# An antibody Fv against bacterial cytidine deaminase

The target is a bacterial cytidine deaminase, an enzyme that converts cytidine to uridine. The site spans a helical face, nearby strands and several loops.

Target sequence: MKALNIQIAIKIYEYEELSAADRELIDAACQATHRSYAPYSHFSVGAAARLSDNTIVTGTNQENAAYPSGLCAERTTLFYANSQYPGQAVETLAIAARNECGEFLEEPIPPCGACRQVMLETEKRFKRPMRVLLFGKTGIYELGSVGALLPLSFDASSML

Starting Fv: VH: QVQLVQSGPEVKKPGTSMKISCKASGFTSTFYSIQWVRQARGQRLEWIGWIDYQWGLTNYAQKFQERVTITRDMSTSTAYMELSSLRSEDTAVYYCAARINRRELKEYWGQGTLVTVSS VL: DIQMTQSPSSLSASVGDRVTITCRASQSVLSALNWYQQKPGRAPKLLIYAASNLLSGVPSRFSGSGSGTDFTLTISSLQPEDFATYYCQQRLNGYGTFGQGTKLEIK

Computed backbone of the complex, before any changes:
Amino acid sequence: MKALNIQIAIKIYEYEELSAADRELIDAACQATHRSYAPYSHFSVGAAARLSDNTIVTGTNQENAAYPSGLCAERTTLFYANSQYPGQAVETLAIAARNECGEFLEEPIPPCGACRQVMLETEKRFKRPMRVLLFGKTGIYELGSVGALLPLSFDASSML
Amino acid sequence: QVQLVQSGPEVKKPGTSMKISCKASGFTSTFYSIQWVRQARGQRLEWIGWIDYQWGLTNYAQKFQERVTITRDMSTSTAYMELSSLRSEDTAVYYCAARINRRELKEYWGQGTLVTVSS
Amino acid sequence: DIQMTQSPSSLSASVGDRVTITCRASQSVLSALNWYQQKPGRAPKLLIYAASNLLSGVPSRFSGSGSGTDFTLTISSLQPEDFATYYCQQRLNGYGTFGQGTKLEIK
């Protein structure tokens, strides 16, 4: 029997400890949550991506009565960024959520599995890490790459 | 100690506006929200609106949407509620209340501000 | 705006009684419902949030239940300090509509 141990480093910041650039991105994600379309869950998610040329793109969850036709904030943001700015890497993605009462979450909620796979594809496309910032009122989680969210992941190298 | 202190009573003429301050002290975080609620003598509580203190996002009750503006000044830890085009039926005690959740939910209410609108 | 209707509008009860107050929303508010207690001349006091969660320091004789459109506040054994007016408040999507209140009086 052999054990494989994977260590995942997560840095937790107070909001006041964030760099100006990271604070700007978190603020954009938080402000984006008010543009969510979530009449079914009432769970409002905003995402903000900083691209390699410093462009900021935001997106929100867009729900659908036929649930599989909905799209999460992360995918809305990344699909738009990749479509509009195909030559620009996504350097940092910030994610924030408000619960059904319109309050930001105490602890961050990480992306769902489908969103993690799209984030990984975006990271691998430009061959450099995408930092991920997850907003919570008690602290902001930073992951240095998408690989930290998706160990033993599937990507194009898995098809070779 | 955590508290909210509101500005003092006001007497106003119809057609004018009023602006109430709500100063927060003792708060260790900027991640709180403030709701504004009024109550006329002998009447129900009436929700006016809400502000997310950190980012300034607001929601207003439909009844007040055209007349109310809620703001905050982070440098003085103060939120404001301004109500324009005052009418006699706007006579009430106005409250601010802050919700803080840090391991344990707590809600703090200001002392109330009496606004009297009379000709 | 979502309308909140409380029942009854007033209620007389004795110390030791079990009291139930109901609140109905005009559309689903999920579990985004608060209960407040207010005594004359005082600011309201939050008792219960998210339909069923007691605030710290609120006596365990208070409980809340329900989801969607129908909610209940229960006081299992009334104490002298419980005579007050009780309000429900919906909080869906960051709004805050109150019910009309239920006045609980000593019999």

Numbering runs sequentially along each chain. Every structure and outcome here is computed, with nothing measured at the bench.

At the start, heavy W55 lies against target D27, C30, Q31, F104 and F135, while the light chain meets target H42, E100 and C101. Each round mutates the working design, the best so far, and is compared with it.

## The CDR3 loops

Once light R91F is made, the binder is predicted to grip the target more tightly. In CDR-L3, the arginine rests on target C101, whereas the phenylalanine only grazes C101 and E100. Light L92 leaves target E100, and the heavy T58 backbone gains a hydrogen bond to target H34. The local contacts hardly explain the gain, though shedding a charge here may help. R91F is carried forward.

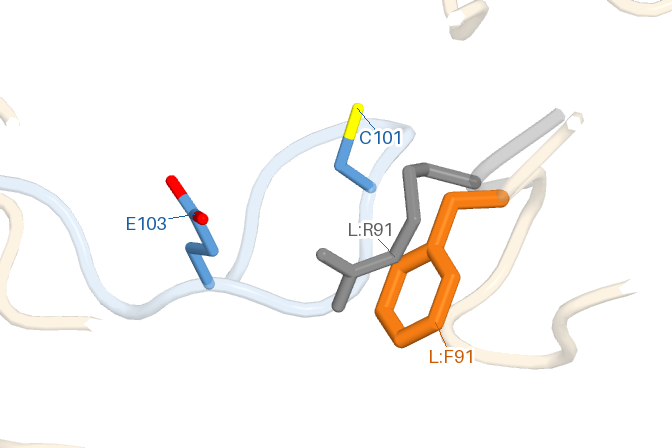
Light R91F beside target C101 and E103, with the old side chain gray, the new one orange and target residues blue. Here and below, any dashes link polar atoms that lie close in one sampled model; a bond that most other predictions lack is treated as absent in the text.

The heavy N101K + light N93Y variant is predicted to bind less tightly. In CDR-H3, the lysine keeps a backbone hydrogen bond to target K137 but trades the asparagine's bond to target E103 for contact with E106. Light Y93 preserves the hydrogen bonds to target H42 and E100, yet neighboring L92 comes off H42. Heavy T58 and R102 each lose a hydrogen bond too. This round cannot divide the blame, and both mutations are dropped.

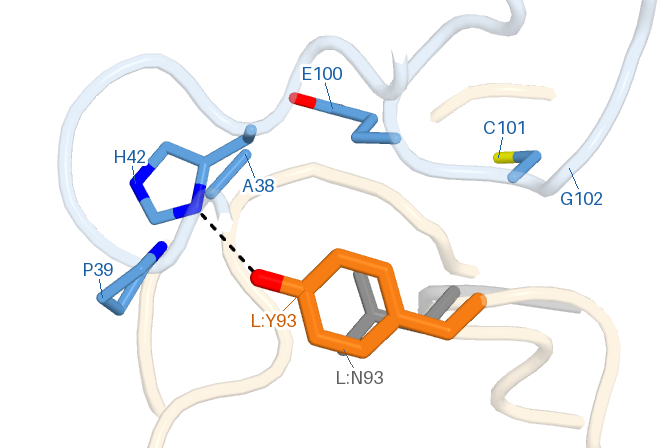
Light N93Y with target A38, P39, H42, E100, C101 and G102.

## The heavy-chain edge and the light-chain rim

For heavy F31Y, the computed effect on binding is negative. The CDR-H1 phenylalanine sits against target Y15, F135 and K137, and tyrosine retains only the latter two. Heavy Q54 also loses its hydrogen bond and packing with target Y15. The added hydroxyl seems to cost this edge its hold on Y15 with nothing in return, so the working design stays as it is.

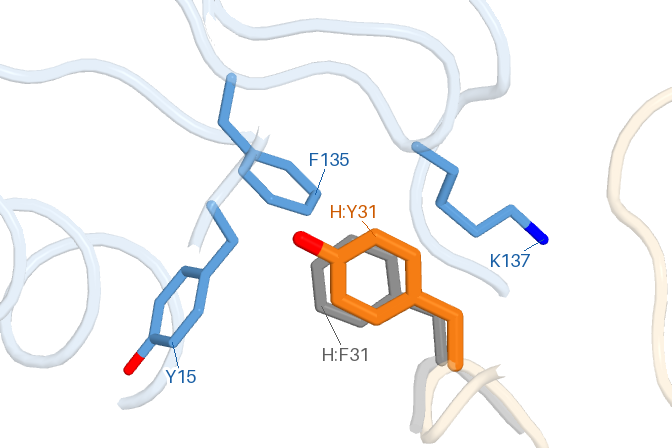
Heavy F31Y with target Y15, F135 and K137.

In the heavy R102Y + light L92T variant, the predicted hold is much weaker. Heavy R102 forms a salt bridge with target E14 and a hydrogen bond to the K137 backbone. Tyrosine loses both and leans on target T138. Light T92 still touches target H42, but light N93 no longer hydrogen-bonds to it. The lost polar contacts are a plausible cause, although neither mutation is isolated. Neither is kept.

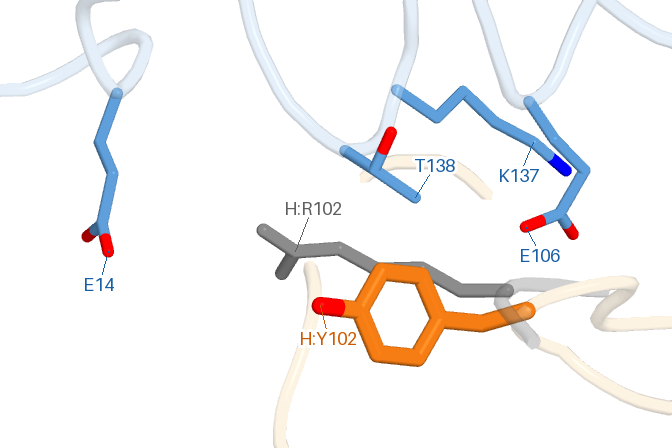
Heavy R102Y with target E14, E106, K137 and T138.

Heavy Q54R gives what is modelled as a looser binder. Like the glutamine, this CDR-H2 arginine lies against target Y15 and hydrogen-bonds to it. The losses come further along the loop, where heavy L57 leaves target Q31 and heavy T58 loses its bond to H34. The longer, charged side chain may unsettle the loop's fit, and glutamine stays.

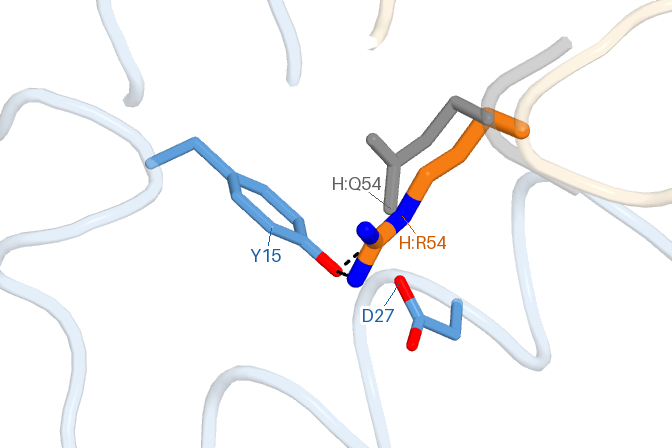
Heavy Q54R with target Y15 and D27.

With light L30E in place, the binder is expected to grip about as tightly as the working design. The CDR-L1 leucine contacts target H42 and E100. Glutamate keeps H42 but brings a like charge close to E100, which ought to be unfavorable. Perhaps solvent screens the repulsion. With no gain, leucine is retained.

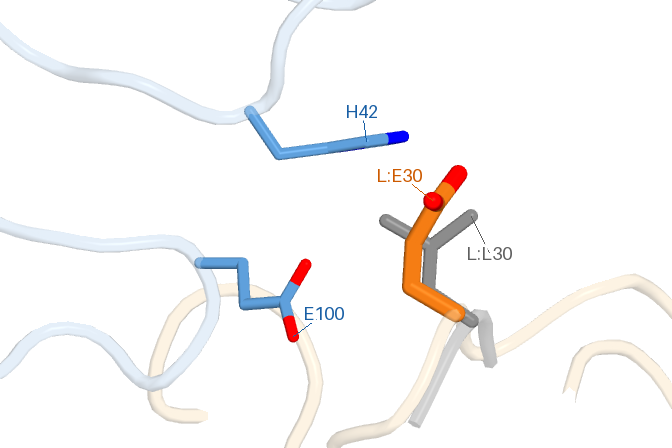
Light L30E with target H42 and E100.

## Around target E103

The heavy N101I variant is predicted to bind less tightly. Isoleucine touches target E106, but the hydrogen bonds to E103 and K137 disappear, as do those from heavy R102 to the target K137 backbone and heavy T58 to target H34. Since lysine also loses the bond to E103, I suspect this position suits a short polar side chain. Asparagine stays.

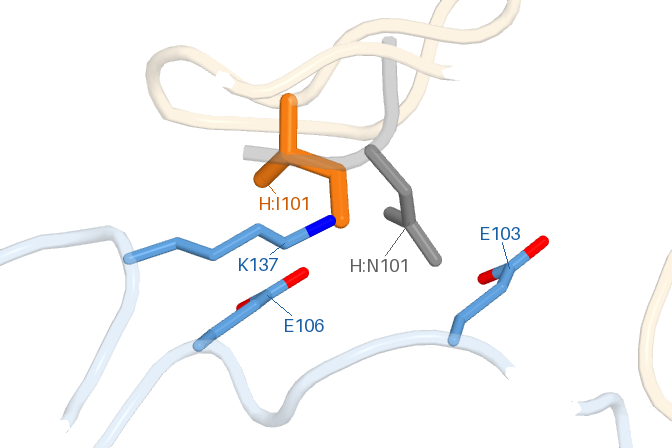
Heavy N101I with target E103, E106 and K137.

Heavy N59P + heavy R99I comes out strongly negative for computed binding. In the working design, heavy N59 hydrogen-bonds to target H34 and heavy R99 forms a salt bridge with target E103. Neither replacement can make the same interaction, and proline also constrains the backbone. The variant has no reliable modelled placement on the target, so its contacts cannot be read. Either mutation could be responsible, and both are discarded.

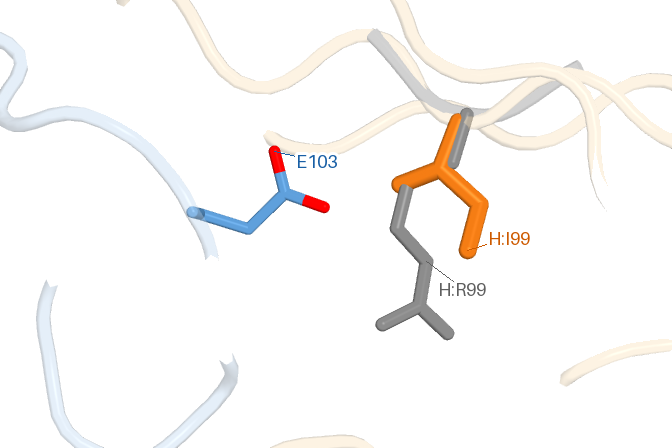
Heavy R99I with target E103.

In the light L30F + light F91Q variant, the predicted hold is essentially unchanged. Light F30 keeps target H42 but loses E100, while light Q91 rests on target C101 and adds a hydrogen bond to E103. Heavy L57 and T58 lose their contacts with target Q31 and H34, respectively. Gains and losses may cancel, but position 91 does not appear to demand an aromatic ring. The pair is not adopted.

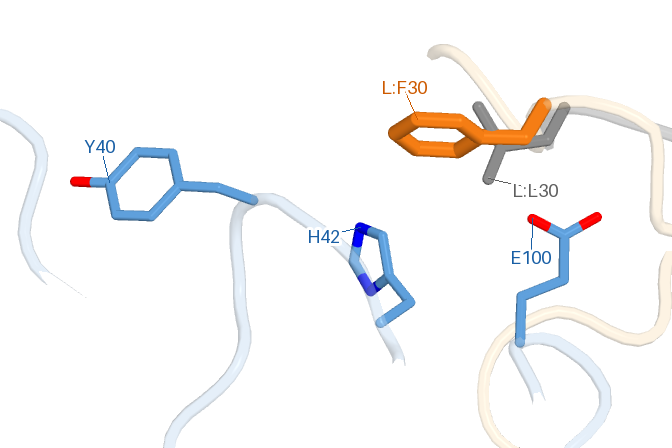
Light L30F with target Y40, H42 and E100.

## The patch around target F104 and F135

Heavy F31Y + heavy D52E yields what is modelled as a tighter binder. Y31 behaves as before, and the target Y15 contacts are lost again. In CDR-H2, however, D52 scarcely reaches target F104, while glutamate, one methylene longer, packs against it. Heavy W50 now meets target G102, and heavy L57 meets target R98. Because F31Y alone is unfavorable, D52E probably supplies the gain, though it is never tested without the tyrosine. Both enter the working design.

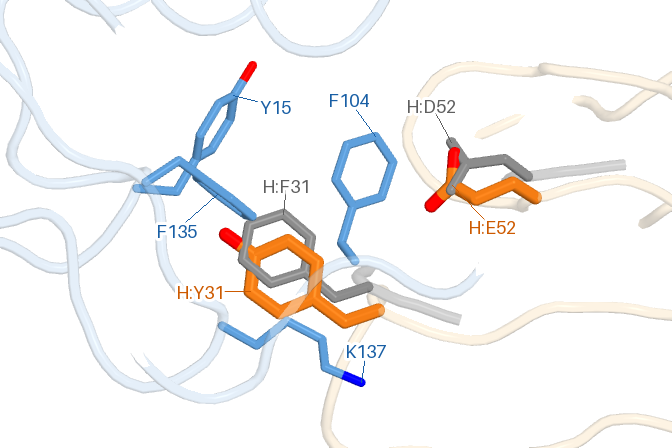
Heavy F31Y + heavy D52E with target Y15, F104, F135 and K137.

## The light chain along target E100 and C101

Once light N93Y is made on its own, the predicted grip is far looser. Tyrosine keeps the hydrogen bond to target H42 and the backbone pairing with E100, and even adds packing on both. But light L92 again comes off target H42, and heavy T58 loses its bond to H34. The ring may be displacing its neighbors, although these changes hardly explain so large a drop. Asparagine is kept.

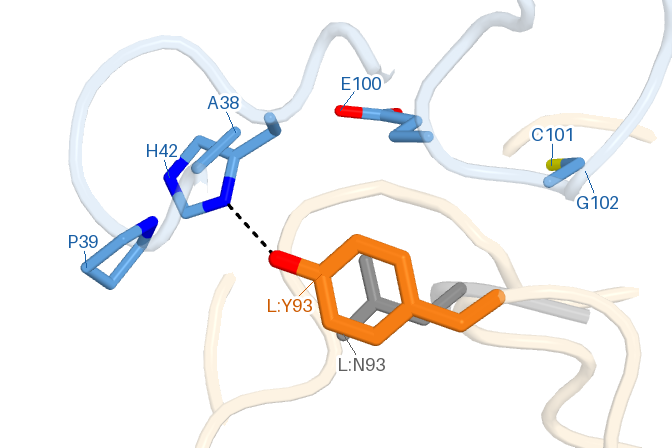
Light N93Y with target A38, P39, H42, E100, C101 and G102.

The light G94N variant is predicted to bind much less tightly. This CDR-L3 glycine makes a backbone-to-backbone hydrogen bond with target C101, and with asparagine there is no dependable model of the complex. Such a close approach may leave no room for a side chain, so glycine stays.

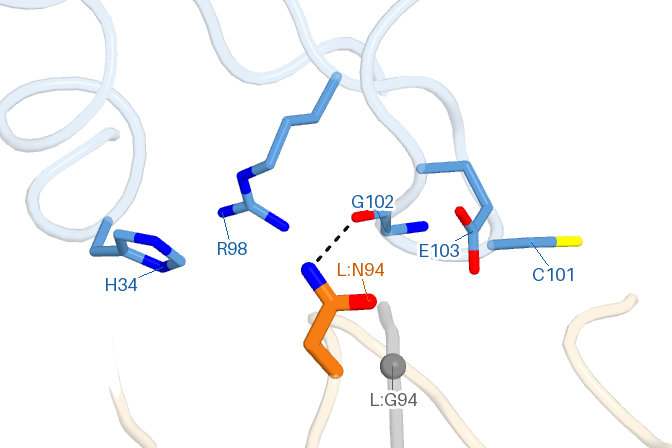
Light G94N with target H34, R98, C101, G102 and E103.

For light G94M, the computed effect is also strongly negative. Methionine is flexible and nonpolar, yet it too leaves the binding arrangement uncertain where glycine pairs with target C101. Two such different replacements faring alike suggests a need for glycine's small size or its backbone freedom. The mutation is dropped.

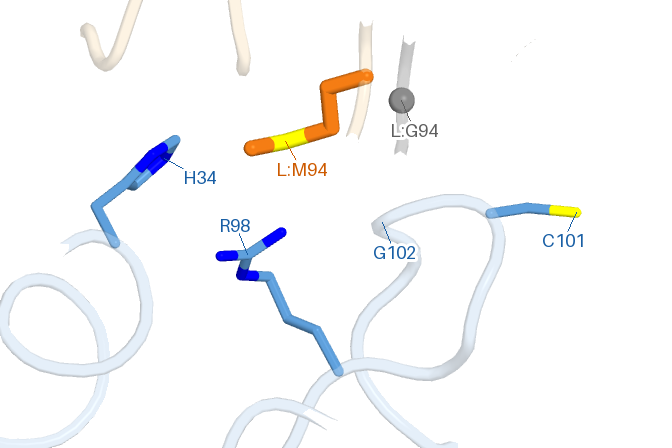
Light G94M with target H34, R98, C101 and G102.

In the light A32V variant, the predicted hold is stronger. The CDR-L1 alanine only brushes target C101, whereas valine sits against both C101 and E100. Light L30 gives up its contact with E100 in exchange. Two extra methyl groups seem to fill a small gap beside the target loop, and A32V is carried forward.

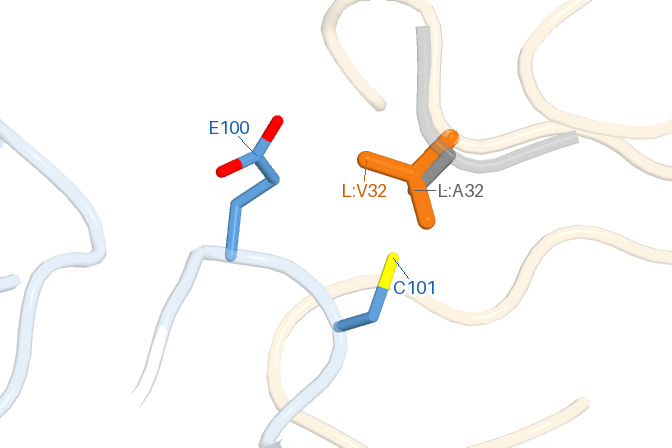
Light A32V with target E100 and C101.

## CDR-H1 beside target K137

Heavy Y31R produces what is modelled as a far looser binder. The tyrosine lies against target F135 and K137, and with arginine the Fv can no longer be placed with any certainty. Replacing a flat ring with a positive charge beside a lysine is a plausible cause, though there are no contacts to confirm it. Tyrosine stays.

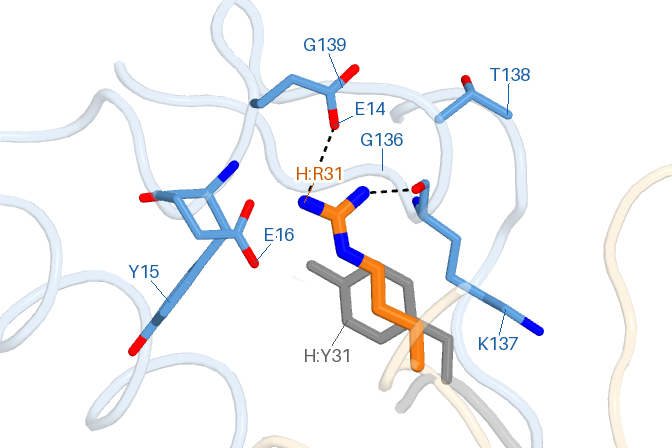
Heavy Y31R with target E14, Y15, E16, G136, K137, T138 and G139.

## What the target wants

The best design overall carries heavy F31Y + heavy D52E + light A32V + light R91F. Its interface is confidently modelled, and it is predicted to bind far better than the starting Fv.

Final Fv: VH: QVQLVQSGPEVKKPGTSMKISCKASGFTSTYYSIQWVRQARGQRLEWIGWIEYQWGLTNYAQKFQERVTITRDMSTSTAYMELSSLRSEDTAVYYCAARINRRELKEYWGQGTLVTVSS VL: DIQMTQSPSSLSASVGDRVTITCRASQSVLSVLNWYQQKPGRAPKLLIYAASNLLSGVPSRFSGSGSGTDFTLTISSLQPEDFATYYCQQFLNGYGTFGQGTKLEIK

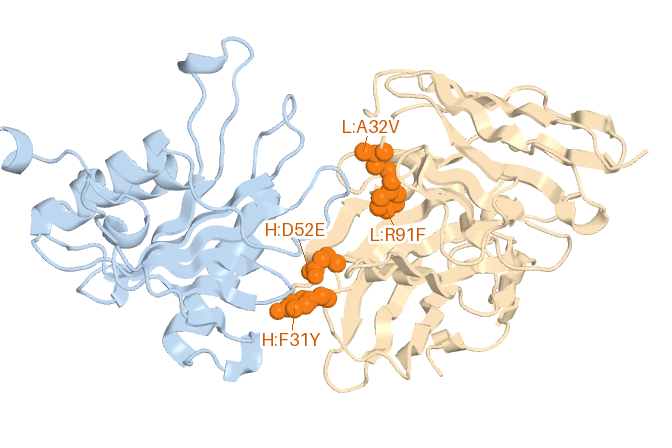
The whole final complex, with the target pale blue, the binder pale orange and side chains that differ from the start as orange spheres.

On the heavy chain, the predictions favor an aromatic at 31 against target F135 and K137, with tyrosine paying off only alongside a glutamate at 52 that reaches target F104. Heavy W55 and L57 cover the helical face and F104, though neither is mutated here. Heavy N101 is favored as a short polar partner for target E103. Heavy N59, R99 and R102 look worth preserving, but the evidence comes only from paired mutations.

On the light chain, the predictions favor valine at 32 against target E100 and C101, and a compact N93 and G94 pairing with that loop's backbone. Position 91 prefers phenylalanine to arginine and may accept glutamine, while position 30 appears tolerant.

They argue against arginine at heavy 31 or 54, isoleucine at heavy 101, tyrosine at light 93 and, by inference, any side chain at light 94. Modest extensions into gaps fare well, while added bulk where the two backbones already meet does not.